The target was NADH dehydrogenase subunit E from Rhodobacterales, possibly a single domain of it.

Target sequence: MRRPLFPVLACALALSACAAPAPPPVLPAGVTEADLGVFRAAVVEAGCRVTNDTEAAVVEARTDLDPARLRGVVEYLGRTGELVDAGPGGFALRTGPCG

Starting nanobody, numbered sequentially like the target: EVQLVESGGGLVEAGGSLRLSCVASGLTSRILHRAWFRQVPGQEREFVSHILFGGFFTYYADSVKGRFTISRDNAKNAMYLQMNELKPDDTAVYYCAAKIGFTPGATKDSKFEFWGQGTQVTVSS

Structure prediction before any mutation:
């Protein structure tokens, strides 16, 4: 008799990777589509991930977003699933050239 | 400048639960990383849990995974640590920590700029 394999790909394995809702959420206050574009381009230039000081410095140098807008951008792109978990305190972009 | 204040520590029997709170004040809109660390006197500070301010990226030390849950309430500038199935080995002073910017390595205490005063958690057997 074969046991049923019930591999639950729990949200625990998808830590921070797929929490974004399916329909496009409303942009956070103070965040524009241009802000999203600048941030996406900065992450592409960093190598499609931000997981170390060098990659973080690329993003910080290429954006002019203040910390409140950066939080809004990260929250939005995490909600849409464009940013996924890439280790402790790190994330990766999964869209555009990084897809 | 950012100030962090922990609360919710106390004495609890093994198997019990506690919920720690960390309320931030000052220039809190600049914070991207928040974390919990803990320390037993005479030992190095140990990473417990991390949350990226967007709320979607959480991370846990292996020793607490499945028992502890980090969360946030942005309206209150608060971060929480729900601690379930507590063990005597969880006895420590718990600190909340915060940093500005994208610098990864959020499991190393040297990466964090702002720290609370700590709250004692004691788990009796």
């Amino acid at each position: 008799m074969r046991r049923p394999l019930f591999p639950v790909l729990a949200c625990a394995l998808a830590l921070s990777a797929c929490a974004a809702p399916a329909p496009p959420p409303v942009l956070p206050a103070g965040v524009t589509e241009a802000d999203l574009g600048v941030f996406r381009a900065a992450v592409v230039e960093a190598g499609c991930r931000v997981t170390n000081d060098t990659e973080a410095a690329v993003v910080e140098a290429r954006t002019d977003l203040d910390p409140a807008r950066l939080r809004g951008v990260v929250e939005y792109l995490g909600r849409t699933g464009e940013l996924v978990d890439a280790g402790p305190g790190g994330f990766a972009l999964r869209t555009g050239p990084c897809g | 400048e950012v100030q962090l204040v922990e609360s919710g520590g106390g004495l609890v029997e093994a198997g019990g639960s506690l919920r720690l709170s960390c309320v931030a004040s000052g220039l809190t809109s600049r914070i991207l990383h928040r974390a919990w660390f803990r320390q037993v006197p005479g030992q190095e500070r140990e990473f417990v849990s991390h949350i990226l301010f967007g709320g979607f990226f959480t991370y846990y030390a292996d020793s607490v995974k499945g028992r502890f849950t980090i969360s946030r309430d942005n309206a209150k500038n608060a971060m929480y640590l729900q601690m379930n199935e507590l063990k005597p080995d969880d006895t420590a002073v718990y600190y909340c920590a915060a940093k500005i910017g994208f610098t990864p390595g959020a499991t190393k205490d040297s990466k964090f700029e702002f720290w609370g005063q700590g709250t004692q958690v004691t788990v009796s057997s």

All structures and binding outcomes here were computed by a model that predicts structure, and none was measured experimentally.

## Trial 1: positions 57 and 102

The first mutations were F57->S/F102->L. In CDR2, F57 lay against the target's L83, V84, D85 and F91, while F102 in CDR3 touched target residues F39, V50, A56, V59, E60, L70, V74 and F91. The pair came out far ahead in the prediction and became the running best.

S57 hydrogen-bonded to the target's D85 and the backbone of G87 and G90. L102 kept V59, L70, F91 and a backbone hydrogen bond to E60. A hydroxyl probably suited the acidic site better than a ring, and leucine may have fitted the hydrophobic pocket more easily, but their contributions could not be separated.

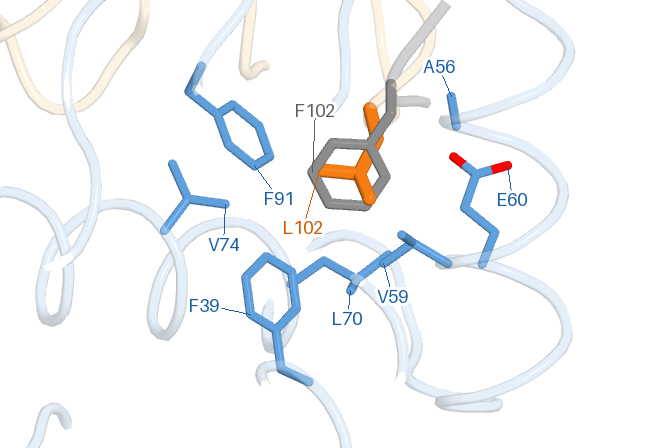
F102->L among target residues F39, V59, E60, L70 and F91, with the old side chain gray, the new one orange and the target blue. Throughout, dashed lines are the polar contacts of just the one model drawn; some don't hold up in repeat predictions, and the text doesn't count them.

## Trial 2: positions 57 and 101

S57->A/G101->A changed the serine bonded to the target's D85, G87 and G90, and a CDR3 glycine that grazed its E60. In the prediction, this design fell far behind the running best.

A57 still touched D85 but made no hydrogen bonds, and A101 remained marginal. Losing the hydroxyl was the likelier cause, although replacing glycine could also have strained the loop.

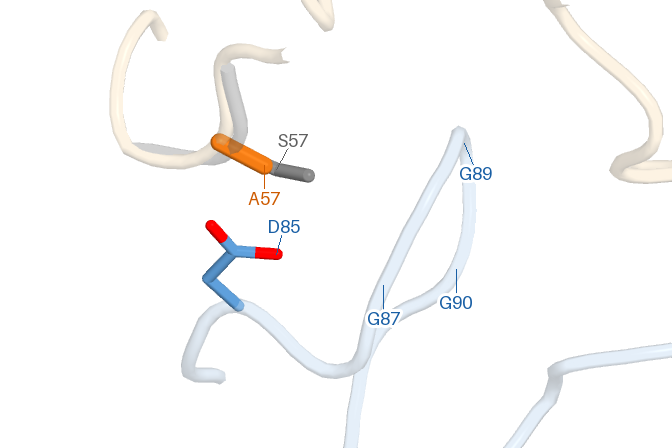
S57->A beside target residues D85, G87 and G90.

## Trial 3: positions 55 and 103

In G55->L/T103->S, the CDR2 glycine had no stable partner, and the CDR3 threonine rested on the target's D53. The prediction put the result about level with the running best, which stayed in place.

S103 hydrogen-bonded to D53, and L55 reached the target's V74, G78, L83 and F91. However, the binder's F56 lost V74 and G78, and its F53 lost E75, so the leucine may have displaced contacts as much as added them.

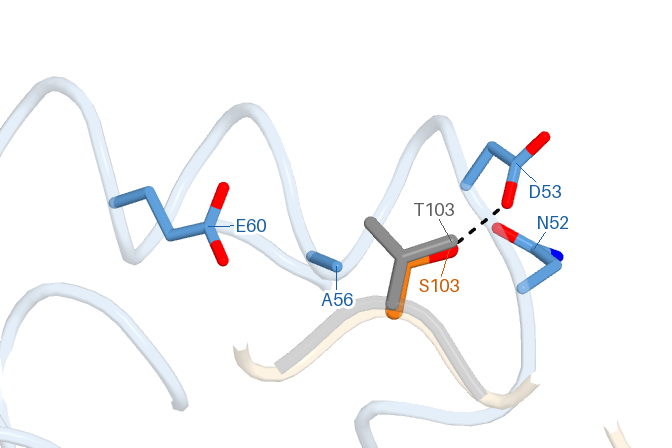
T103->S with target residues N52, D53, A56 and E60.

## Trial 4: positions 59 and 103

Y59->K/T103->R replaced a CDR2 tyrosine lying on the target's P88 and the threonine beside its D53. This variant came out behind in the prediction.

K59 retained P88, and R103 touched D53 and A56 without forming a salt bridge. The binder's L102 gained the target's V50 but lost L70. Both new charges apparently went unpaired, and lysine may have covered the proline less well than a ring.

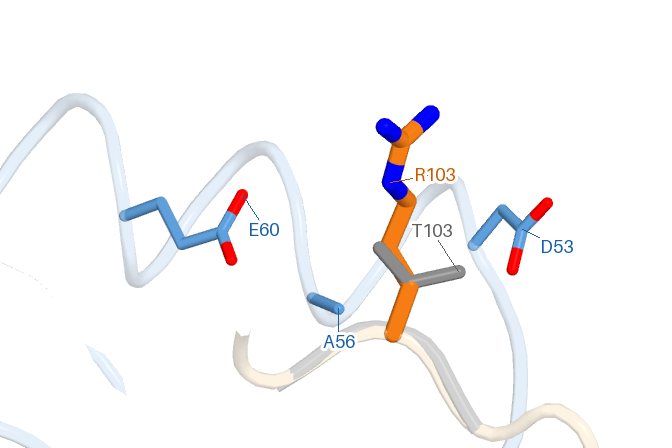
T103->R near target residues D53, A56 and E60.

## Trial 5: positions 30 and 56

Next came R30->Y/F56->Y. R30 in CDR1 touched the target's P67, and F56 covered its V74, G78, L83, V84 and F91. The prediction placed the pair behind the running best.

Y30 added the target's A68. Y56 hydrogen-bonded to the backbone of V74 but lost F91, and the binder's I100 left P67. A hydroxyl may have pulled the ring out of place on this largely nonpolar patch, though neither mutation was tested alone.

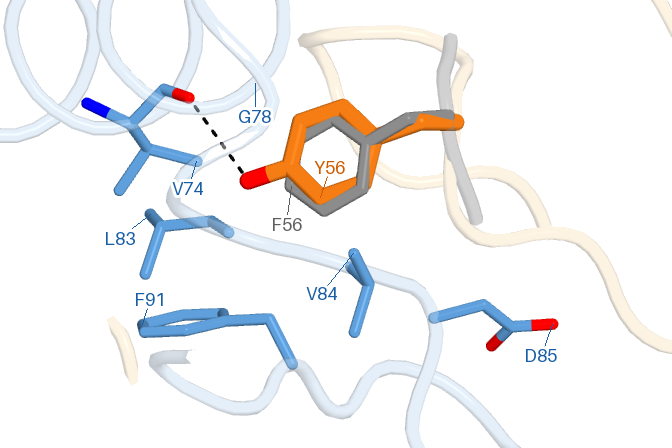
F56->Y against target residues V74, G78, L83, V84 and F91.

## Trial 6: positions 57 and 100

S57->T/I100->L altered the serine bonded to the target's D85 and nearby backbone, and a CDR3 isoleucine touching its P67. The design came out far behind in the prediction.

T57 touched D85 and G89 but made no hydrogen bonds, while L100 had no lasting contact. Threonine's methyl group may have kept its hydroxyl from aligning. Together with the alanine variant, this suggested a need for a side chain both small and polar.

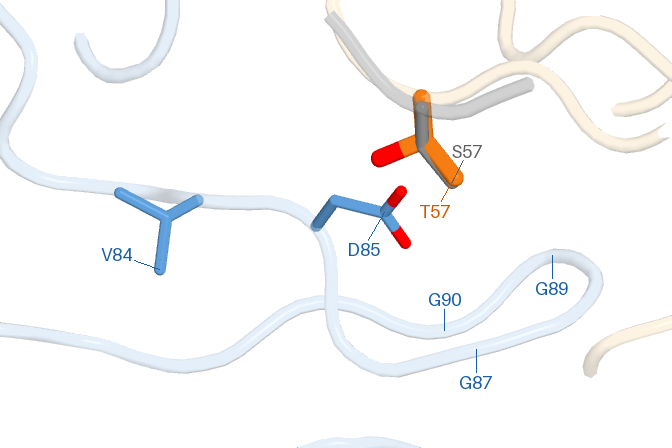
S57->T beside target residues D85, G87, G89 and G90.

## Trial 7: position 103

T103->S was tried alone, at the threonine resting on the target's D53. It came out ahead in the prediction and was carried into the running best.

S103 added a hydrogen bond to D53, although the binder's I100 lost P67. Without the methyl group, the hydroxyl could probably turn toward the carboxylate. This also implied that G55->L had cancelled the benefit in trial 3.

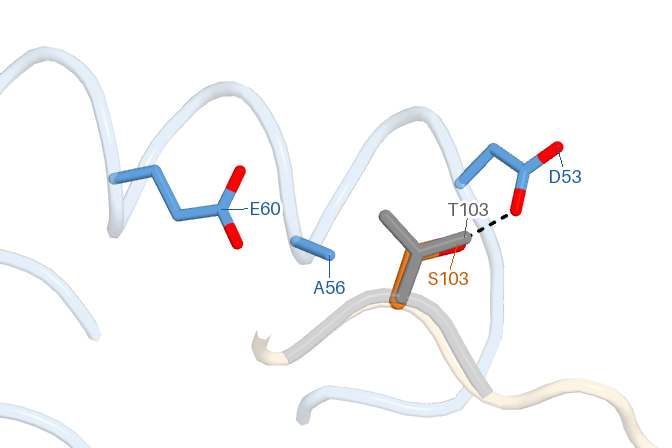
T103->S with target residues D53, A56 and E60.

## Trial 8: position 52

L52->R changed a CDR2 leucine that only brushed the target's V74, G89 and F91. The prediction left it far behind the running best.

R52 formed a salt bridge with the target's D85, hydrogen-bonded to the backbone of G89 and touched F91. Meanwhile the binder's F53 lost E75, and F56 lost V74 and G78. Accommodating a long, charged side chain probably cost more in displaced aromatic contacts than the polar bonds returned.

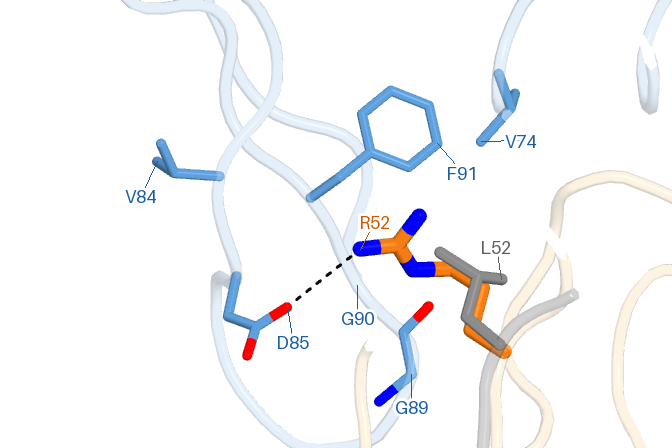
L52->R among target residues V74, D85, G89 and F91.

## Trial 9: positions 55 and 105

G55->L/G105->S replaced glycines in CDR2 and CDR3, neither in regular contact with the target. The combination finished behind in the prediction.

L55 again reached the target's V74, G78, L83 and F91, while S105 only grazed D53. The binder lost its bond from S29 to the target's R71, and contacts from H50 to G89 and from F53 to E75. As in trial 3, bulk at position 55 seemed to disturb its neighbors.

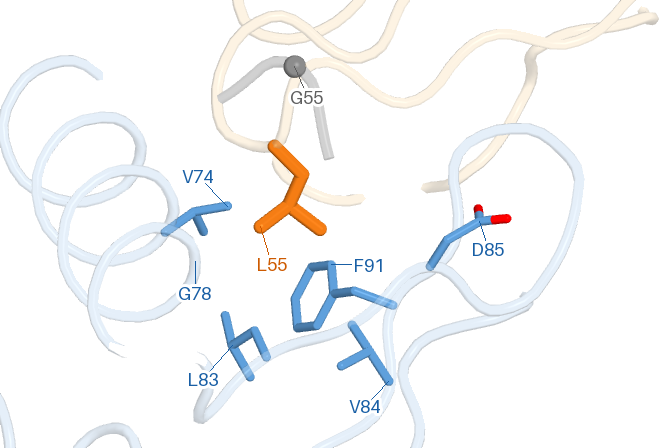
G55->L facing target residues V74, G78, L83 and F91.

## Trial 10: positions 53 and 102

In F53->Y/L102->Y, the CDR2 phenylalanine lay against the target's R71 and E75, and the leucine touched its A56, V59, E60, L70 and F91. These mutations came out far behind in the prediction.

Y53 kept the same partners. Y102 additionally reached the target's F39 and V74 but lost the backbone hydrogen bond to E60. The larger residue may have shifted the loop while burying a hydroxyl in nonpolar surroundings.

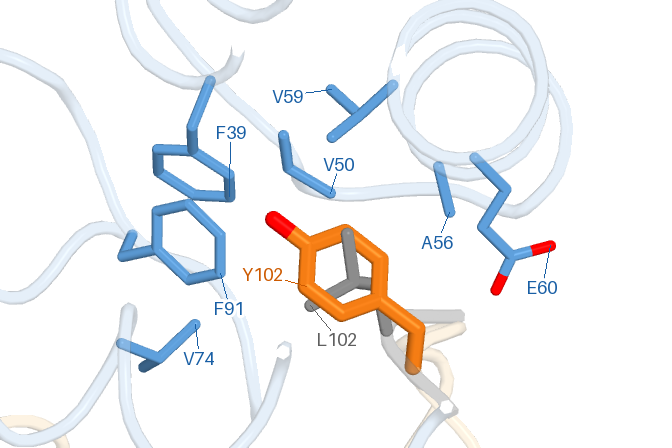
L102->Y among target residues F39, V59, E60, V74 and F91.

## Trial 11: positions 102 and 106

L102->A/A106->V changed the leucine in the target's pocket and a CDR3 alanine touching its P88. In the prediction, the variant ended up behind the running best.

A102 kept its backbone bond to the target's E60 but lost A56, V59, L70 and F91. V106 added G89. The emptied pocket was the likeliest explanation, since alanine was too short to reach its walls.

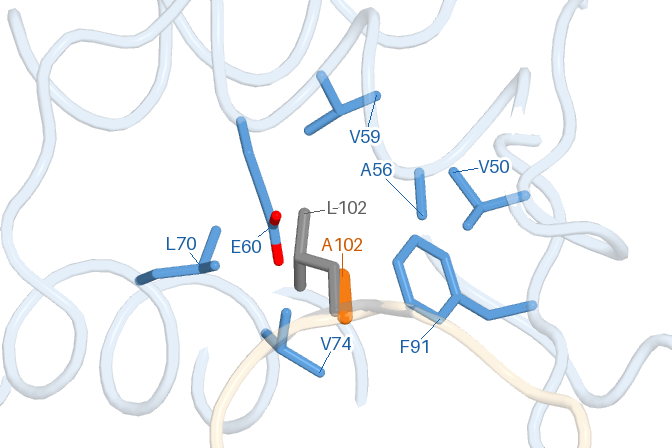
L102->A with target residues A56, V59, E60, L70 and F91.

## Trial 12: positions 52 and 56

L52->Y/F56->I replaced the leucine skimming the target's V74, G89 and F91, and the ring spanning its V74, G78, L83, V84 and F91. This design came out behind in the prediction.

Y52 settled against G89 and F91. I56 gained the target's D85 but gave up V74 and G78, and the binder's F53 lost E75. Isoleucine probably could not bridge the target's helix and strand as phenylalanine had, though crowding at position 52 may have contributed.

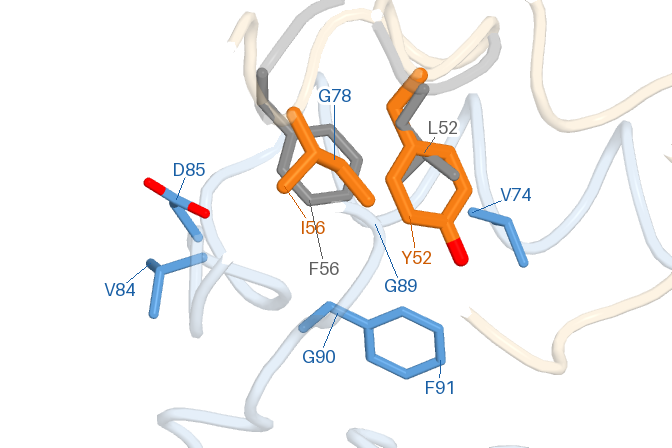
F56->I/L52->Y beside target residues V74, G78, D85, G89 and F91.

## Trial 13: positions 105 and 106

G105->S/A106->I changed the CDR3 glycine that lacked a stable partner and the alanine on the target's P88. The prediction put the pair ahead, making it the running best.

S105 now hydrogen-bonded to the target's D53, and I106 covered P88 and G89. The binder's H50 lost G89, and S57 lost its bond to G87. Another hydroxyl at the aspartate and broader nonpolar cover of the loop plausibly outweighed these losses, but neither mutation was isolated.

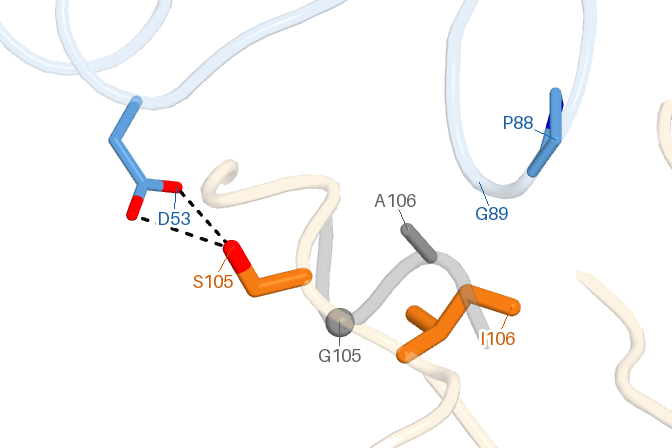
G105->S/A106->I with target residues D53, P88 and G89.

## Trial 14: positions 28 and 33

T28->V/H33->S lay in CDR1, where the backbone of T28 bonded to the target's R71 and H33 touched its G89. The result trailed behind the running best in the prediction.

V28 preserved the backbone bond, but S33 no longer held any contact. The binder's S29 also lost its bond to R71, and L102 lost the target's A56. Either the shorter side chain or a shift in CDR1 could have been responsible.

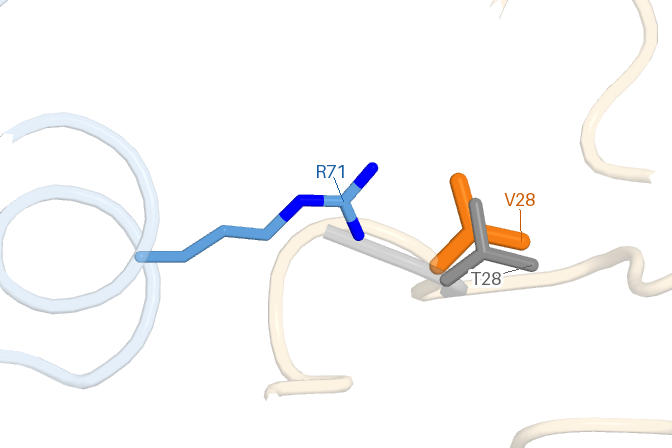
T28->V next to the target's R71.

## Trial 15: position 32

L32->G removed a CDR1 side chain lying against the target's R71 and V74. It came out behind in the prediction.

G32 kept neither contact, and the binder's L102 lost the target's A56. The leucine had probably supplied useful nonpolar contact with that helix, and glycine may also have loosened the loop.

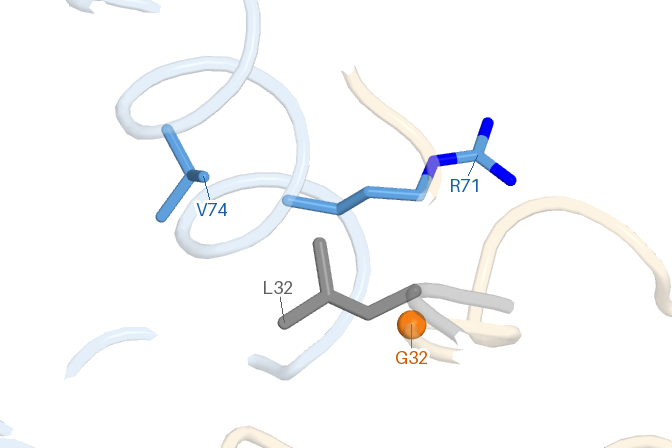
L32->G opposite target residues R71 and V74.

## Trial 16: position 104

P104->V replaced a CDR3 proline touching the target's T51, N52 and G89. The prediction placed this mutation behind the running best.

V104 retained those partners, added the target's V50 and made a backbone hydrogen bond to D53. The contacts therefore did not explain the outcome. Proline's rigidity may have helped hold the loop in shape.

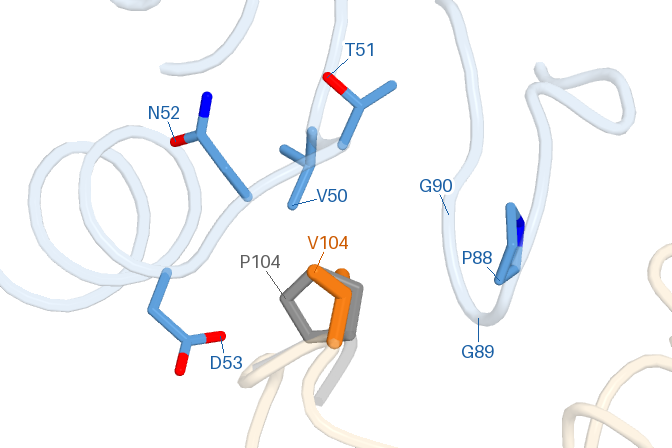
P104->V beside target residues V50, T51, N52, D53 and G89.

## Trial 17: positions 53 and 102

F53->Y/L102->H altered the ring on the target's R71 and E75, and the pocket leucine bonded through its backbone to E60. The design came out far behind in the prediction.

Y53 kept its contacts, whereas H102 lost the target's V59 and F91 and the bond to E60. A polar ring probably suited the pocket poorly, although F53->Y, shared with trial 10, could have contributed to both large setbacks.

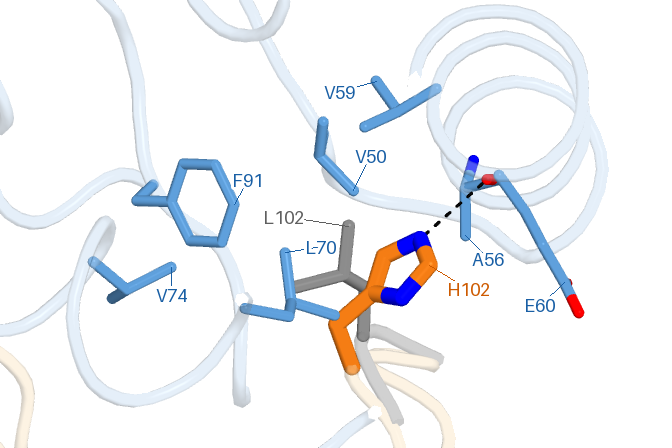
L102->H among target residues A56, V59, E60, L70 and F91.

## The design and the target's preferences

The overall best was the design from trial 13, carrying F57->S/F102->L/T103->S/G105->S/A106->I. It came out far ahead of the starting nanobody in the prediction, with a confidently modelled interface.

Final sequence: EVQLVESGGGLVEAGGSLRLSCVASGLTSRILHRAWFRQVPGQEREFVSHILFGGFSTYYADSVKGRFTISRDNAKNAMYLQMNELKPDDTAVYYCAAKIGLSPSITKDSKFEFWGQGTQVTVSS

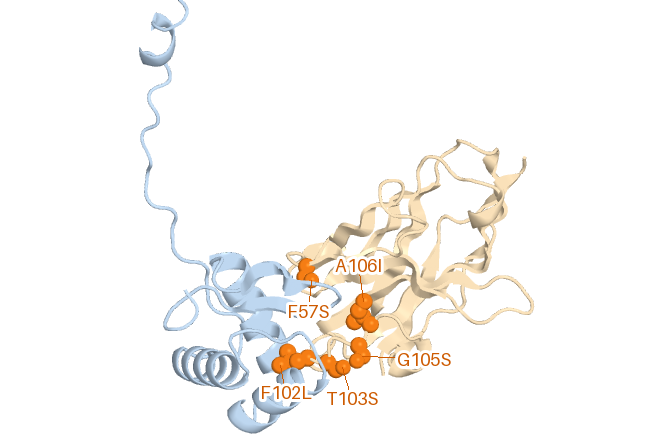
The whole final complex, with the target pale blue, the binder pale orange and side chains that differ from the start as orange spheres.

The predictions favored a medium-sized aliphatic residue at binder position 102, filling the pocket around the target's V59, L70 and F91 while its backbone bonded to E60. At the target's aspartates they favored small hydroxyl side chains, with S57 facing D85, and S103 and S105 facing D53. The best design's nonpolar contacts also included L32 and F53 along the target's R71 helix, F56 between V74 and L83, and Y59 and I106 over P88. The CDR1 backbone bonded to R71, and P104 was preferred to valine.

The predictions disfavored added bulk at binder positions 52 and 55, arginine aimed at either aspartate, and removal of the L32 side chain. Designs with alanine or threonine at 57, or alanine, tyrosine or histidine at 102, also fell behind, though always alongside another mutation. Overall, predicted binding benefited from side chains that fitted their sites without displacing the aromatic residues of CDR2, and extra contacts alone were an unreliable guide.